# Nanobody substitutions against holo-[acyl-carrier-protein] synthase

The surface this nanobody covers on holo-[acyl-carrier-protein] synthase from Bacteroidota includes a helical stretch, neighbouring strands and their loops, with both hydrophobic and charged side chains exposed. Structures and binding effects here are computational predictions, not experimental measurements.

Target sequence: MIIGIGCDIVDHKISESLEWDSKPHTINRILSDEEMMLYDSHKTLNFIAGRFAAKEAILKCLGTGMQDGISLRQIQILKSEDGNPIVQLMGQAKQISDNMGVDAWHLSISHCASYSIAFAIAEKK

Starting nanobody: QVQLQESGGGLVQAGGSLRLSCAVSGITFSGKTYYWYRQAPGKQRELVAIIQNDDSTGYADSAKGRFTISRDNTKNTVYLQMDNLKPEDTAVYYCNAMRRNGQYWGQGTQVTVSS

Modelled complex:
């Protein structure tokens, strides 16, 4: 059973003007410590913009935002063995997800030259 | 069936070195992402090192400069070389592979660093 659907799109011009890929303060607000370990070897704007779009899409699935005590660092996106995104929630984000009965997350991230887009589905099996 | 088996743990004095091995079977080994985690008694499991599908690597701040993750495609094995070991590195070390439908963990190997 699909509990939620979310999508988000990030304009690379906006993320460039805000210097997401060069300001440690901004990077640390978006990426968890574990995601920083993935980022360190491939420091691209696409990585940050894609993760931001994905985390916003996941928040839309949960019907909530950062004012509910959720930080983007609580929505961790690691890689599967084949390089596909894997959603791991922590802290308050995990609590909300568990309370909704979410058993599985589905996430897809795509890029073009100007944009990054993400789609998220929250599933209760 | 994916199987991960860790080995190479043991007792070592502070400042010493160990090399952990993770033998992987049940999947195509090459071109995959693998993780090393550790868990000290009474603590949550923490990520220590990543080797990505393109062979790029990442490290936790606590491991940076002391630990090296690598792989040998001819032996289907992931390694964690741990140098300059400290008592706070004492933990059970786990090899991990993630899939869309779950995670695969080894049984773990104990590393104990005495002062």
């Amino acid at each position: 059973m699909i509990i939620g659907i979310g999508c988000d799109i990030v304009d690379h011009k906006i993320s460039e003007s805000l210097e997401w890929d060069s300001k440690p303060h901004t990077i640390n607000r978006i990426l968890s410590d574990e995601e920083m370990m993935l980022y360190d070897s491939h420091k691209t704007l696409n990585f940050i913009a894609g993760r931001f779009a994905a985390k916003e899409a996941i928040l839309k699935c949960l019907g909530t935002g950062m004012q509910d005590g959720i930080s983007l660092r609580q929505i961790q996106i690691l890689k599967s063995e084949d390089g596909n995104p894997i959603v791991q929630l922590m802290g308050q984000a995990k609590q909300i997800s568990d309370n909704m009965g979410v058993d599985a997350w589905h996430l897809s991230i795509s890029h073009c030259a100007s944009y990054s887009i993400a789609f998220a589905i929250a599933e209760k099996k | 069936q994916v199987q991960l088996q860790e080995s190479g743990g043991g007792l070592v004095q502070a400042g010493g070195s160990l090399r952990l091995s993770c033998a992987v079977s049940g999947i195509t080994f090459s071109g995959k992402t693998y993780y090393w985690y550790r868990q000290a008694p009474g603590k949550q499991r923490e990520l220590v090192a990543i080797i990505q599908n393109d062979d790029s690597t990442g490290y936790a701040d606590s491991a940076k400069g002391r630990f090296t993750i690598s792989r040998d495609n001819t032996k289907n094995t992931v390694y964690l070389q741990m140098d300059n070991l400290k008592p706070e590195d004492t933990a059970v070390y786990y090899c991990n592979a993630m899939r869309r439908n779950g995670q695969y963990w080894g049984q773990g190997t104990q590393v104990t660093v005495s002062s």

Numbering runs sequentially along each chain, without an antibody scheme. Every substitution is in the nanobody, and each mutant is compared with the parent sequence, the best design so far.

## Y35W, D54Q, T57S

Problem: Nanobody Y35 rests against target L78 and hydrogen-bonds to the target's K79 backbone. D54 hydrogen-bonds to target H42, and T57 grazes target M37 and S41. With Y35W, D54Q and T57S, is the nanobody predicted to hold on as well as before?

Solution: No, far less well. No reliable pose emerges. Tryptophan lacks tyrosine's hydroxyl, which may matter, but the three effects cannot be separated.

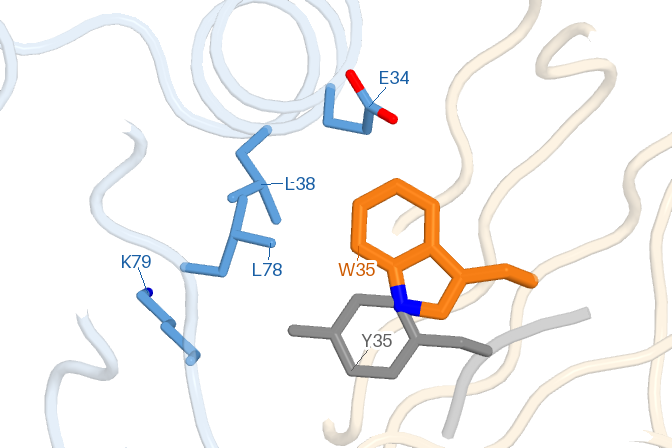
Y35W near target E34, L38, L78 and K79, with the old side chain gray, the new one orange and target residues blue. These views use one predicted model apiece and draw its polar contacts as dashes; the text follows the consensus of the predictions, so the two can differ.

## T33V, D54S, G58L

Problem: Nanobody T33 touches target E81 and pairs with its backbone, D54 bonds to target H42, and G58 skims target M37. A colleague expects T33V, D54S and G58L to weaken predicted binding. Is that so?

Solution: Yes. V33 adds contact with target K79 and S80, and L58 covers target M37, L38 and S41. However, S54 finds no steady partner, nanobody Y35 leaves target L78, and nanobody Q52 leaves target L38. The losses apparently outweigh the gains.

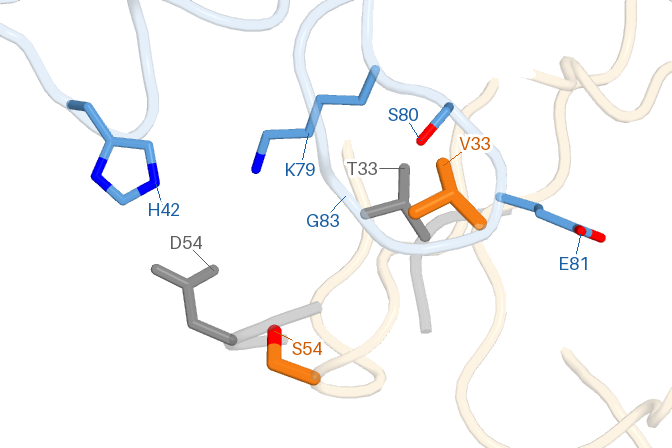
T33V and D54S near target H42, K79, S80 and E81.

## Q52W, N53D, G58Y

Problem: Nanobody Q52 hydrogen-bonds to target S41, K79 and the L38 backbone. N53 brushes the target's loop around E81, and G58 brushes target M37. Do Q52W, N53D and G58Y do anything to predicted binding?

Solution: Yes, they weaken it greatly, leaving no dependable placement. Tryptophan probably cannot reproduce glutamine's hydrogen bonds, and two new rings may crowd the helix.

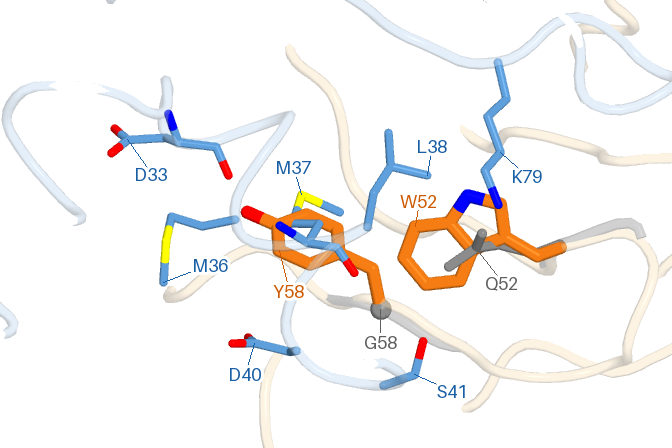
Q52W and G58Y, laid onto the parent's pose, near target M37, L38, S41 and K79.

## T57M, M98V, R100S

Problem: Nanobody T57 grazes target M37 and S41. In CDR3, M98 contacts target L78 and pairs with the target's E81 backbone, while R100 lies against target I86. Say whether T57M, M98V and R100S raise predicted binding.

Solution: They don't; they lower it sharply, and the complex becomes uncertain. The shorter CDR3 side chains may fail to reach the target's hydrophobic strand residues.

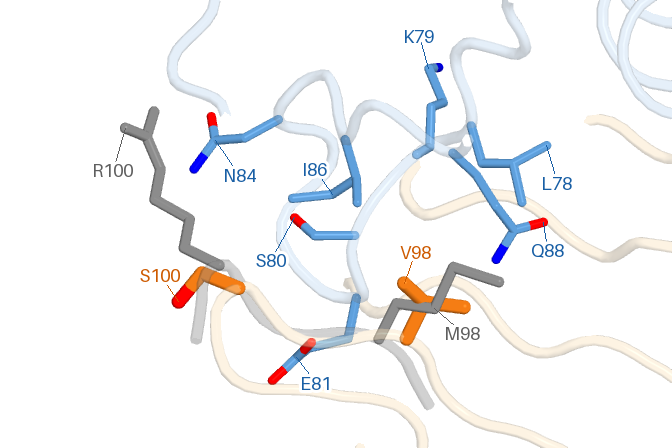
M98V and R100S near target L78, E81 and I86.

## T33V, Y35R, I50L

Problem: Nanobody T33 meets target E81, Y35 meets target L78 and K79, and I50 covers target M37 and L38. Does predicted binding get worse or better with T33V, Y35R and I50L?

Solution: Most likely neither. The pose shifts: V33 moves onto target L78, R35 forms a salt bridge with target E34, and L50 keeps the helix contacts. Nanobody K32 loses its salt bridge to target D82, so gains and losses may cancel.

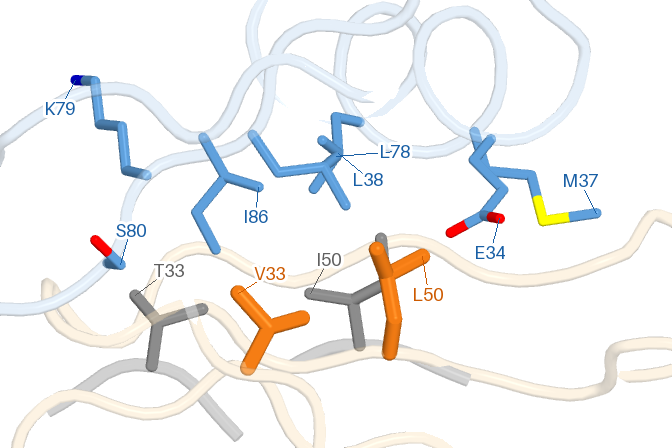
I50L and T33V near target M37, L38 and L78.

## T33V

Problem: Nanobody T33, in CDR1, sits against target E81 and shares a backbone hydrogen bond with it. With T33V alone, is the nanobody predicted to hold on as well?

Solution: Yes, and even better. Valine keeps those interactions and adds contact with target K79, although nanobody Q52 loses some. A methyl in place of the hydroxyl plausibly suits lysine's hydrocarbon stem. T33V joins the parent sequence.

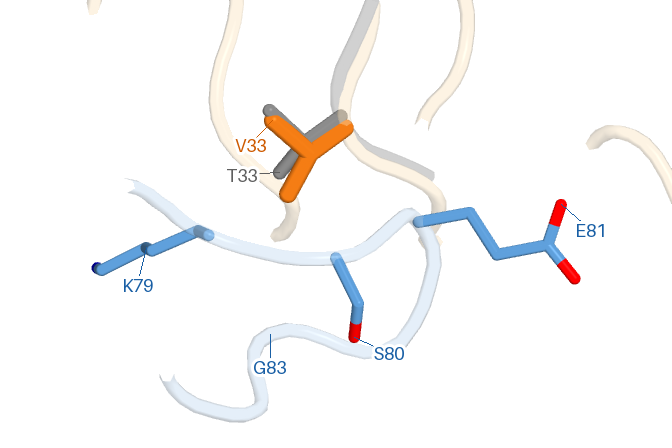
T33V near target K79, S80, E81 and G83.

## Y59I

Problem: Nanobody Y59, in CDR2, only skims target M37. Is my colleague right that Y59I binds more poorly in the model?

Solution: No, predicted binding is comparable. Isoleucine is equally peripheral, suggesting that the ring contributes little. The parent sequence keeps Y59.

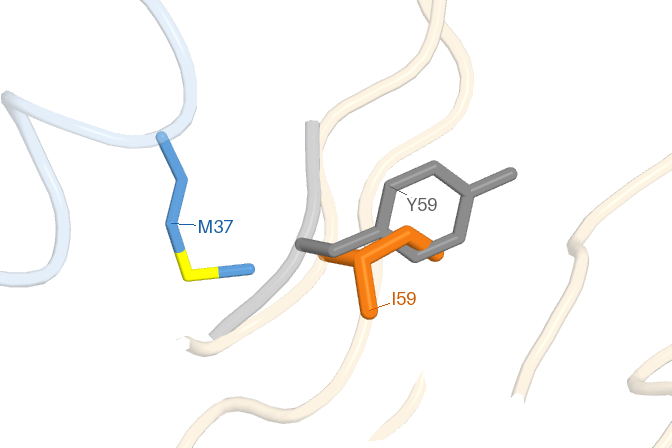
Y59I near target M37.

## V33Y, S56I, Q103R

Problem: Nanobody V33 nestles against target K79 and E81. S56 has only faint contact with target S41 and H42, as does Q103 with target Q88. Do V33Y, S56I and Q103R affect predicted binding at all?

Solution: Yes, they weaken it severely, and no trustworthy pose remains. Tyrosine may be too large where the backbones pair, though the other substitutions could contribute.

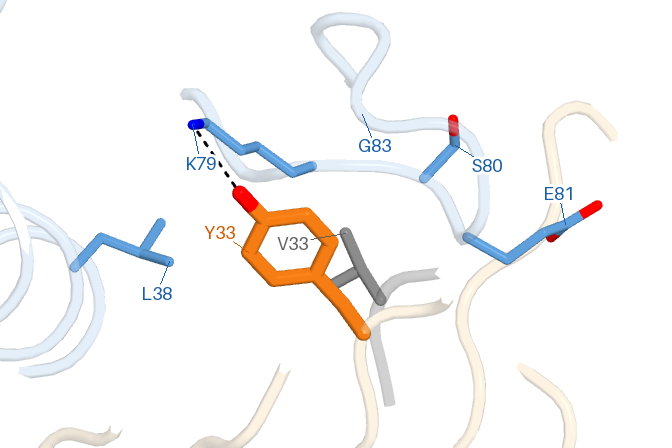
V33Y near target K79, S80 and E81.

## K32I, Q52E, G58R

Problem: Nanobody K32 contacts target E81 and forms a salt bridge with target D82. Q52 bonds to target L38, S41 and K79, and G58 grazes target M37. Say whether K32I, Q52E and G58R raise predicted binding.

Solution: They don't; it falls steeply. E52 gains a salt bridge with target K79, but R58 brings positive charge near that same lysine. I32 cannot pair with target D82, and nanobody V33 loses its backbone bond to target E81. Repulsion and a loosened CDR1 are plausible causes.

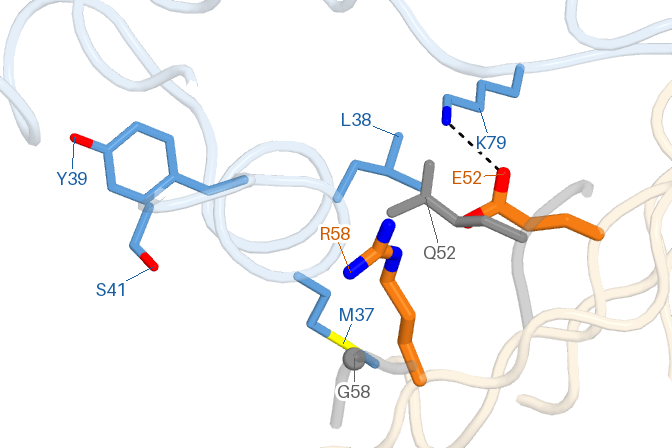
Q52E and G58R near target M37, L38, S41 and K79.

## K32R, V33Y, G58W

Problem: Nanobody K32 and V33 grip the target's K79, E81 and D82, while G58 sits lightly by target M37. Is predicted binding worse or better with K32R, V33Y and G58W?

Solution: Much worse, most likely, with no credible pose. Arginine preserves the charge, so the added bulk is the likelier problem.

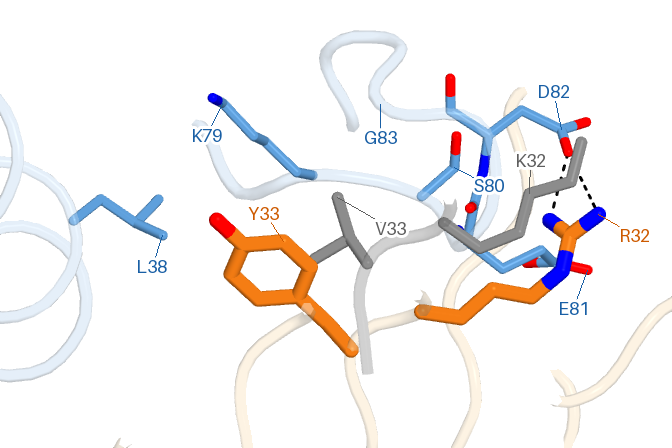
V33Y and K32R near target K79, E81 and D82.

## K32T, I50V, G58L

Problem: Nanobody K32 pairs with target D82, I50 covers target M37 and L38, and G58 brushes target M37. With K32T, I50V and G58L, is the predicted hold as good as before?

Solution: No, it is far poorer, and the nanobody cannot be placed reliably. Losing the charge while trimming a hydrophobic contact may undermine both sides of the interface.

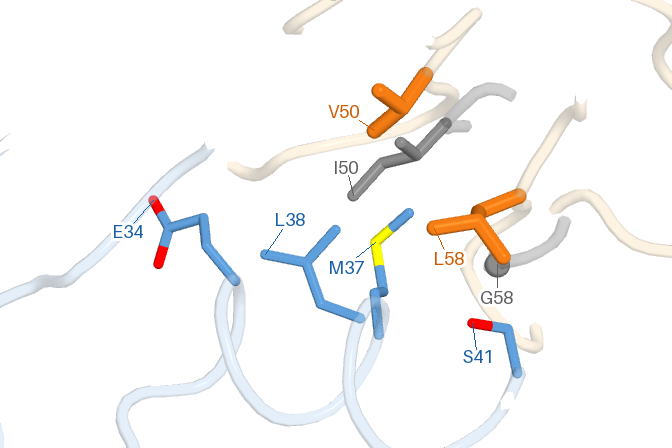
G58L and I50V near target E34, M37, L38 and S41.

## G58T

Problem: Nanobody G58, in CDR2, has no side chain and hardly meets target M37. My colleague thinks G58T lowers predicted binding. Is that true?

Solution: Yes. Threonine contacts target M37 and hydrogen-bonds to its backbone, and nanobody Y37 gains a bond to target E34. Yet nanobody Y35 leaves target L78, Q52 loses contact with target L38, and K64 loses its salt bridge to target D40. The local gain seems to cost more elsewhere.

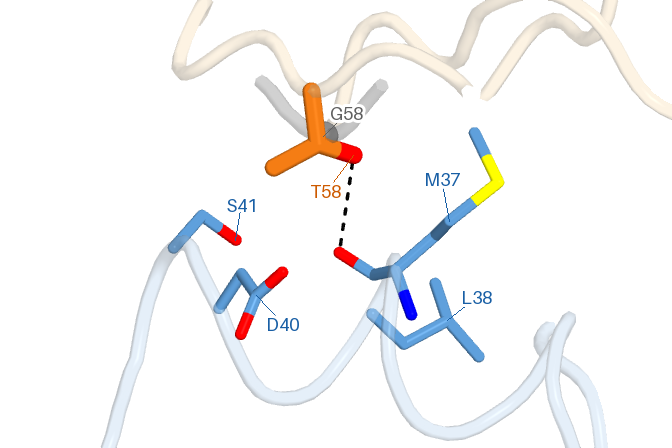
G58T near target M37, L38, D40 and S41.

## I27S, M98K, Q103E

Problem: Nanobody I27 grazes target E81, and Q103 grazes target Q88. M98 touches target L78 and pairs with the target's E81 backbone. Do I27S, M98K and Q103E change predicted binding?

Solution: Yes, they strengthen it. Lysine's long stem preserves methionine's contacts, while S27 and E103 stay marginal. The contacts do not explain the gain, and all three substitutions enter the parent sequence together.

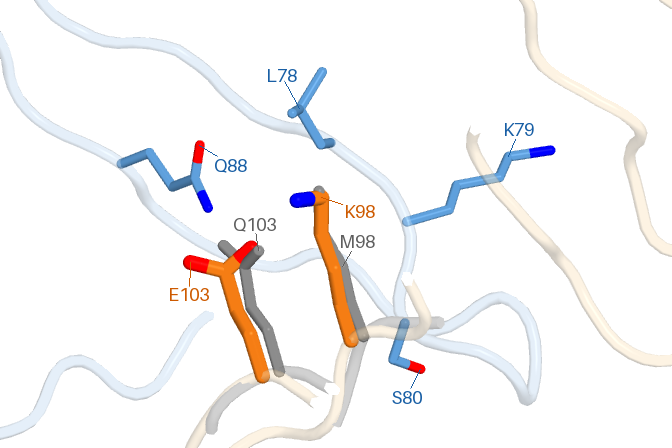
M98K and Q103E near target L78, K79, S80 and Q88.

## K32G, N53E, Y59V

Problem: Nanobody K32 forms its salt bridge with target D82, N53 now hydrogen-bonds to that residue's backbone, and Y59 skims target M37. Say whether K32G, N53E and Y59V raise predicted binding.

Solution: They don't; they lower it. The pose shifts, with E53 bonding to the target's K79 and E81 backbones and V59 remaining peripheral. G32 has no steady contact and nanobody V33 leaves target E81, so CDR1's displacement may be the cost.

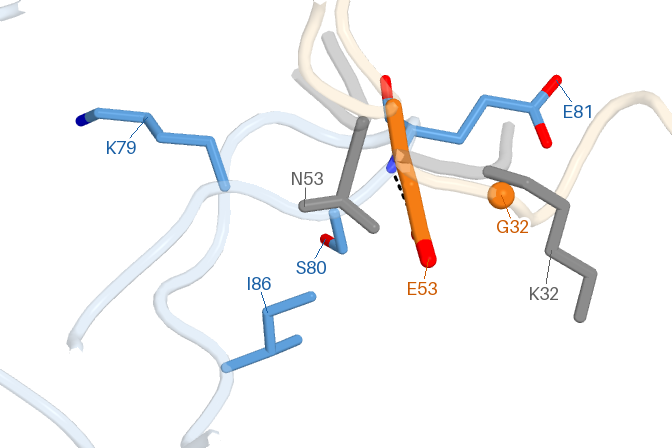
N53E and K32G near target K79, S80, E81 and I86, with the parent laid onto the mutant's pose.

## N53E

Problem: Nanobody N53, in CDR2, bonds to the target's D82 backbone. Does predicted binding get worse or better with N53E alone?

Solution: Much worse, most likely. The pose shifts as E53 pairs with the target's K79 backbone and lies against target S80, E81 and I86. Nanobody K32 loses target E81 and D82. In this sequence, glutamate seems to be accommodated at CDR1's expense.

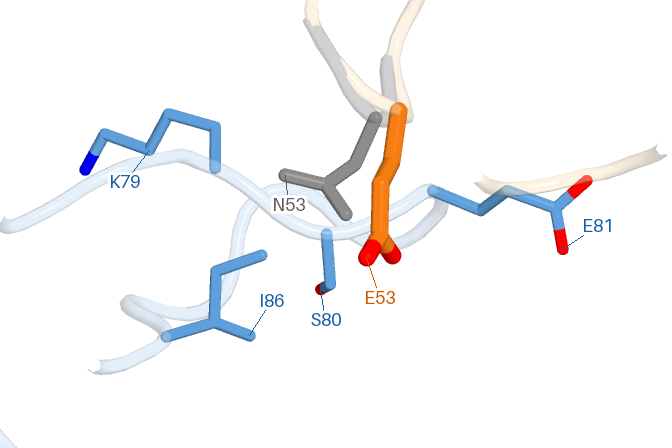
N53E near target K79, S80, E81 and I86, with the parent laid onto the mutant's pose.

## N53E, G58T, Y59V

Problem: Nanobody N53 bonds to the target's D82 backbone, while G58 and Y59 brush target M37. With N53E, G58T and Y59V together, is the nanobody predicted to hold on as well?

Solution: Yes, and even better. E53 forms a salt bridge with target K79, T58 bonds to the target's M37 backbone, and V59 stays peripheral. Nanobody Y37 gains target E34 and K98 gains target I86, though R99 loses contact with target E81. N53E and G58T each did harm alone, so the benefit appears to depend on context; perhaps T58 steadies a pose in which E53 reaches the lysine. All three are carried forward.

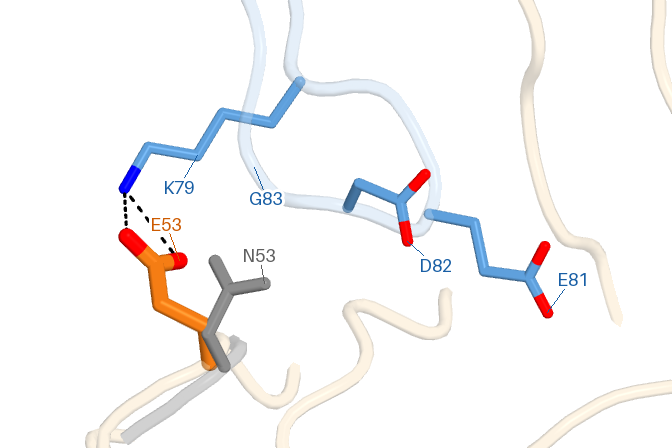
N53E near target K79, E81, D82 and G83.

## T28S, Y35V, T58N

Problem: Nanobody T28 grazes target E81, Y35 bonds to the target's K79 backbone, and T58 bonds to the target's M37 backbone. Is my colleague right to expect poorer predicted binding from T28S, Y35V and T58N?

Solution: Yes, much poorer. N58 keeps threonine's interactions, but S28 and V35 lack steady contacts. The pose shifts and nanobody K32 loses target D82, possibly because tyrosine no longer braces CDR1.

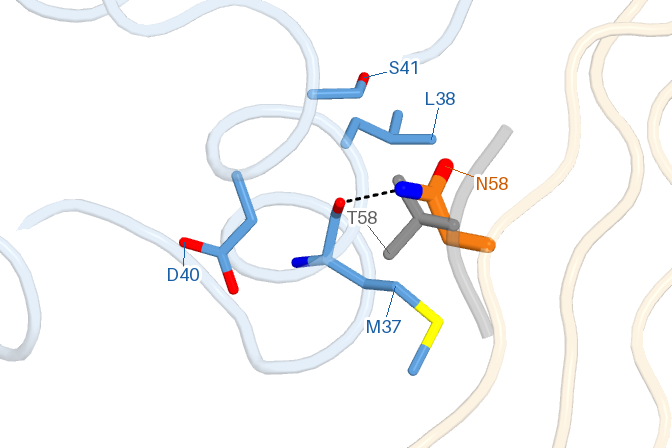
T58N near target M37, L38, D40 and S41.

## Y34R, Y35L, T58Y

Problem: Nanobody Y34 skims target E81, while Y35 and T58 bond to the backbones of target K79 and M37, respectively. Do Y34R, Y35L and T58Y alter predicted binding?

Solution: Yes, they weaken it drastically, and no convincing pose is found. Leucine cannot supply the hydrogen bond at position 35, and tyrosine may crowd position 58.

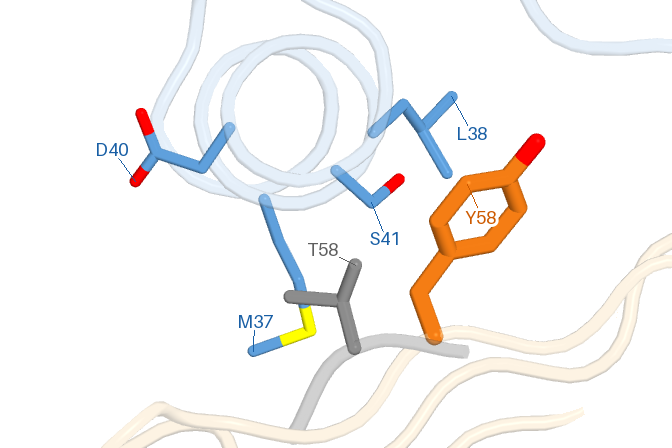
T58Y near target M37, L38, D40 and S41.

## What the target wants

The best design carries I27S, T33V, N53E, G58T, Y59V, M98K and Q103E, and is predicted to bind far better than the start. In its confidently modelled interface, nanobody S27 and E103 also hydrogen-bond to target E81 and Q88, respectively.

Final nanobody: QVQLQESGGGLVQAGGSLRLSCAVSGSTFSGKVYYWYRQAPGKQRELVAIIQEDDSTTVADSAKGRFTISRDNTKNTVYLQMDNLKPEDTAVYYCNAKRRNGEYWGQGTQVTVSS

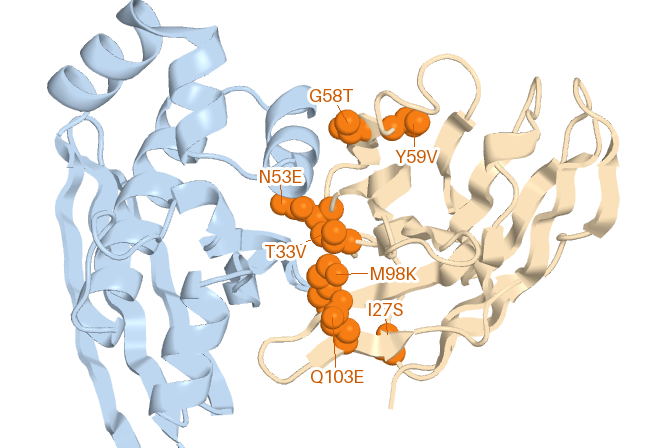
The final complex, with the target pale blue, the nanobody pale orange and substituted side chains as orange spheres.

Along the target's strands and loop, the predictions favor a positive side chain at nanobody position 32 for target D82, compact valine at 33, and tyrosine at 35 for the target's K79 backbone. Long side chains at 98 and 100 cover target L78 and I86, while the backbones at 33 and 98 pair with target E81.

At the target's helix, they favor hydrophobic residues at nanobody positions 47 and 50 over target M37, tyrosine at 37 for target E34, and glutamine at 52 for hydrogen bonds to target L38, S41 and K79. Glutamate at 53 and threonine at 58 are favored in combination, alongside valine at 59, but not singly.

The predictions discourage large rings at 33, 52 and 58, losing the charge at 32, and placing positive charge near target K79, though these warnings come from mutants with several substitutions. A new contact tends to pay only when the grip on both the helix and the loop survives.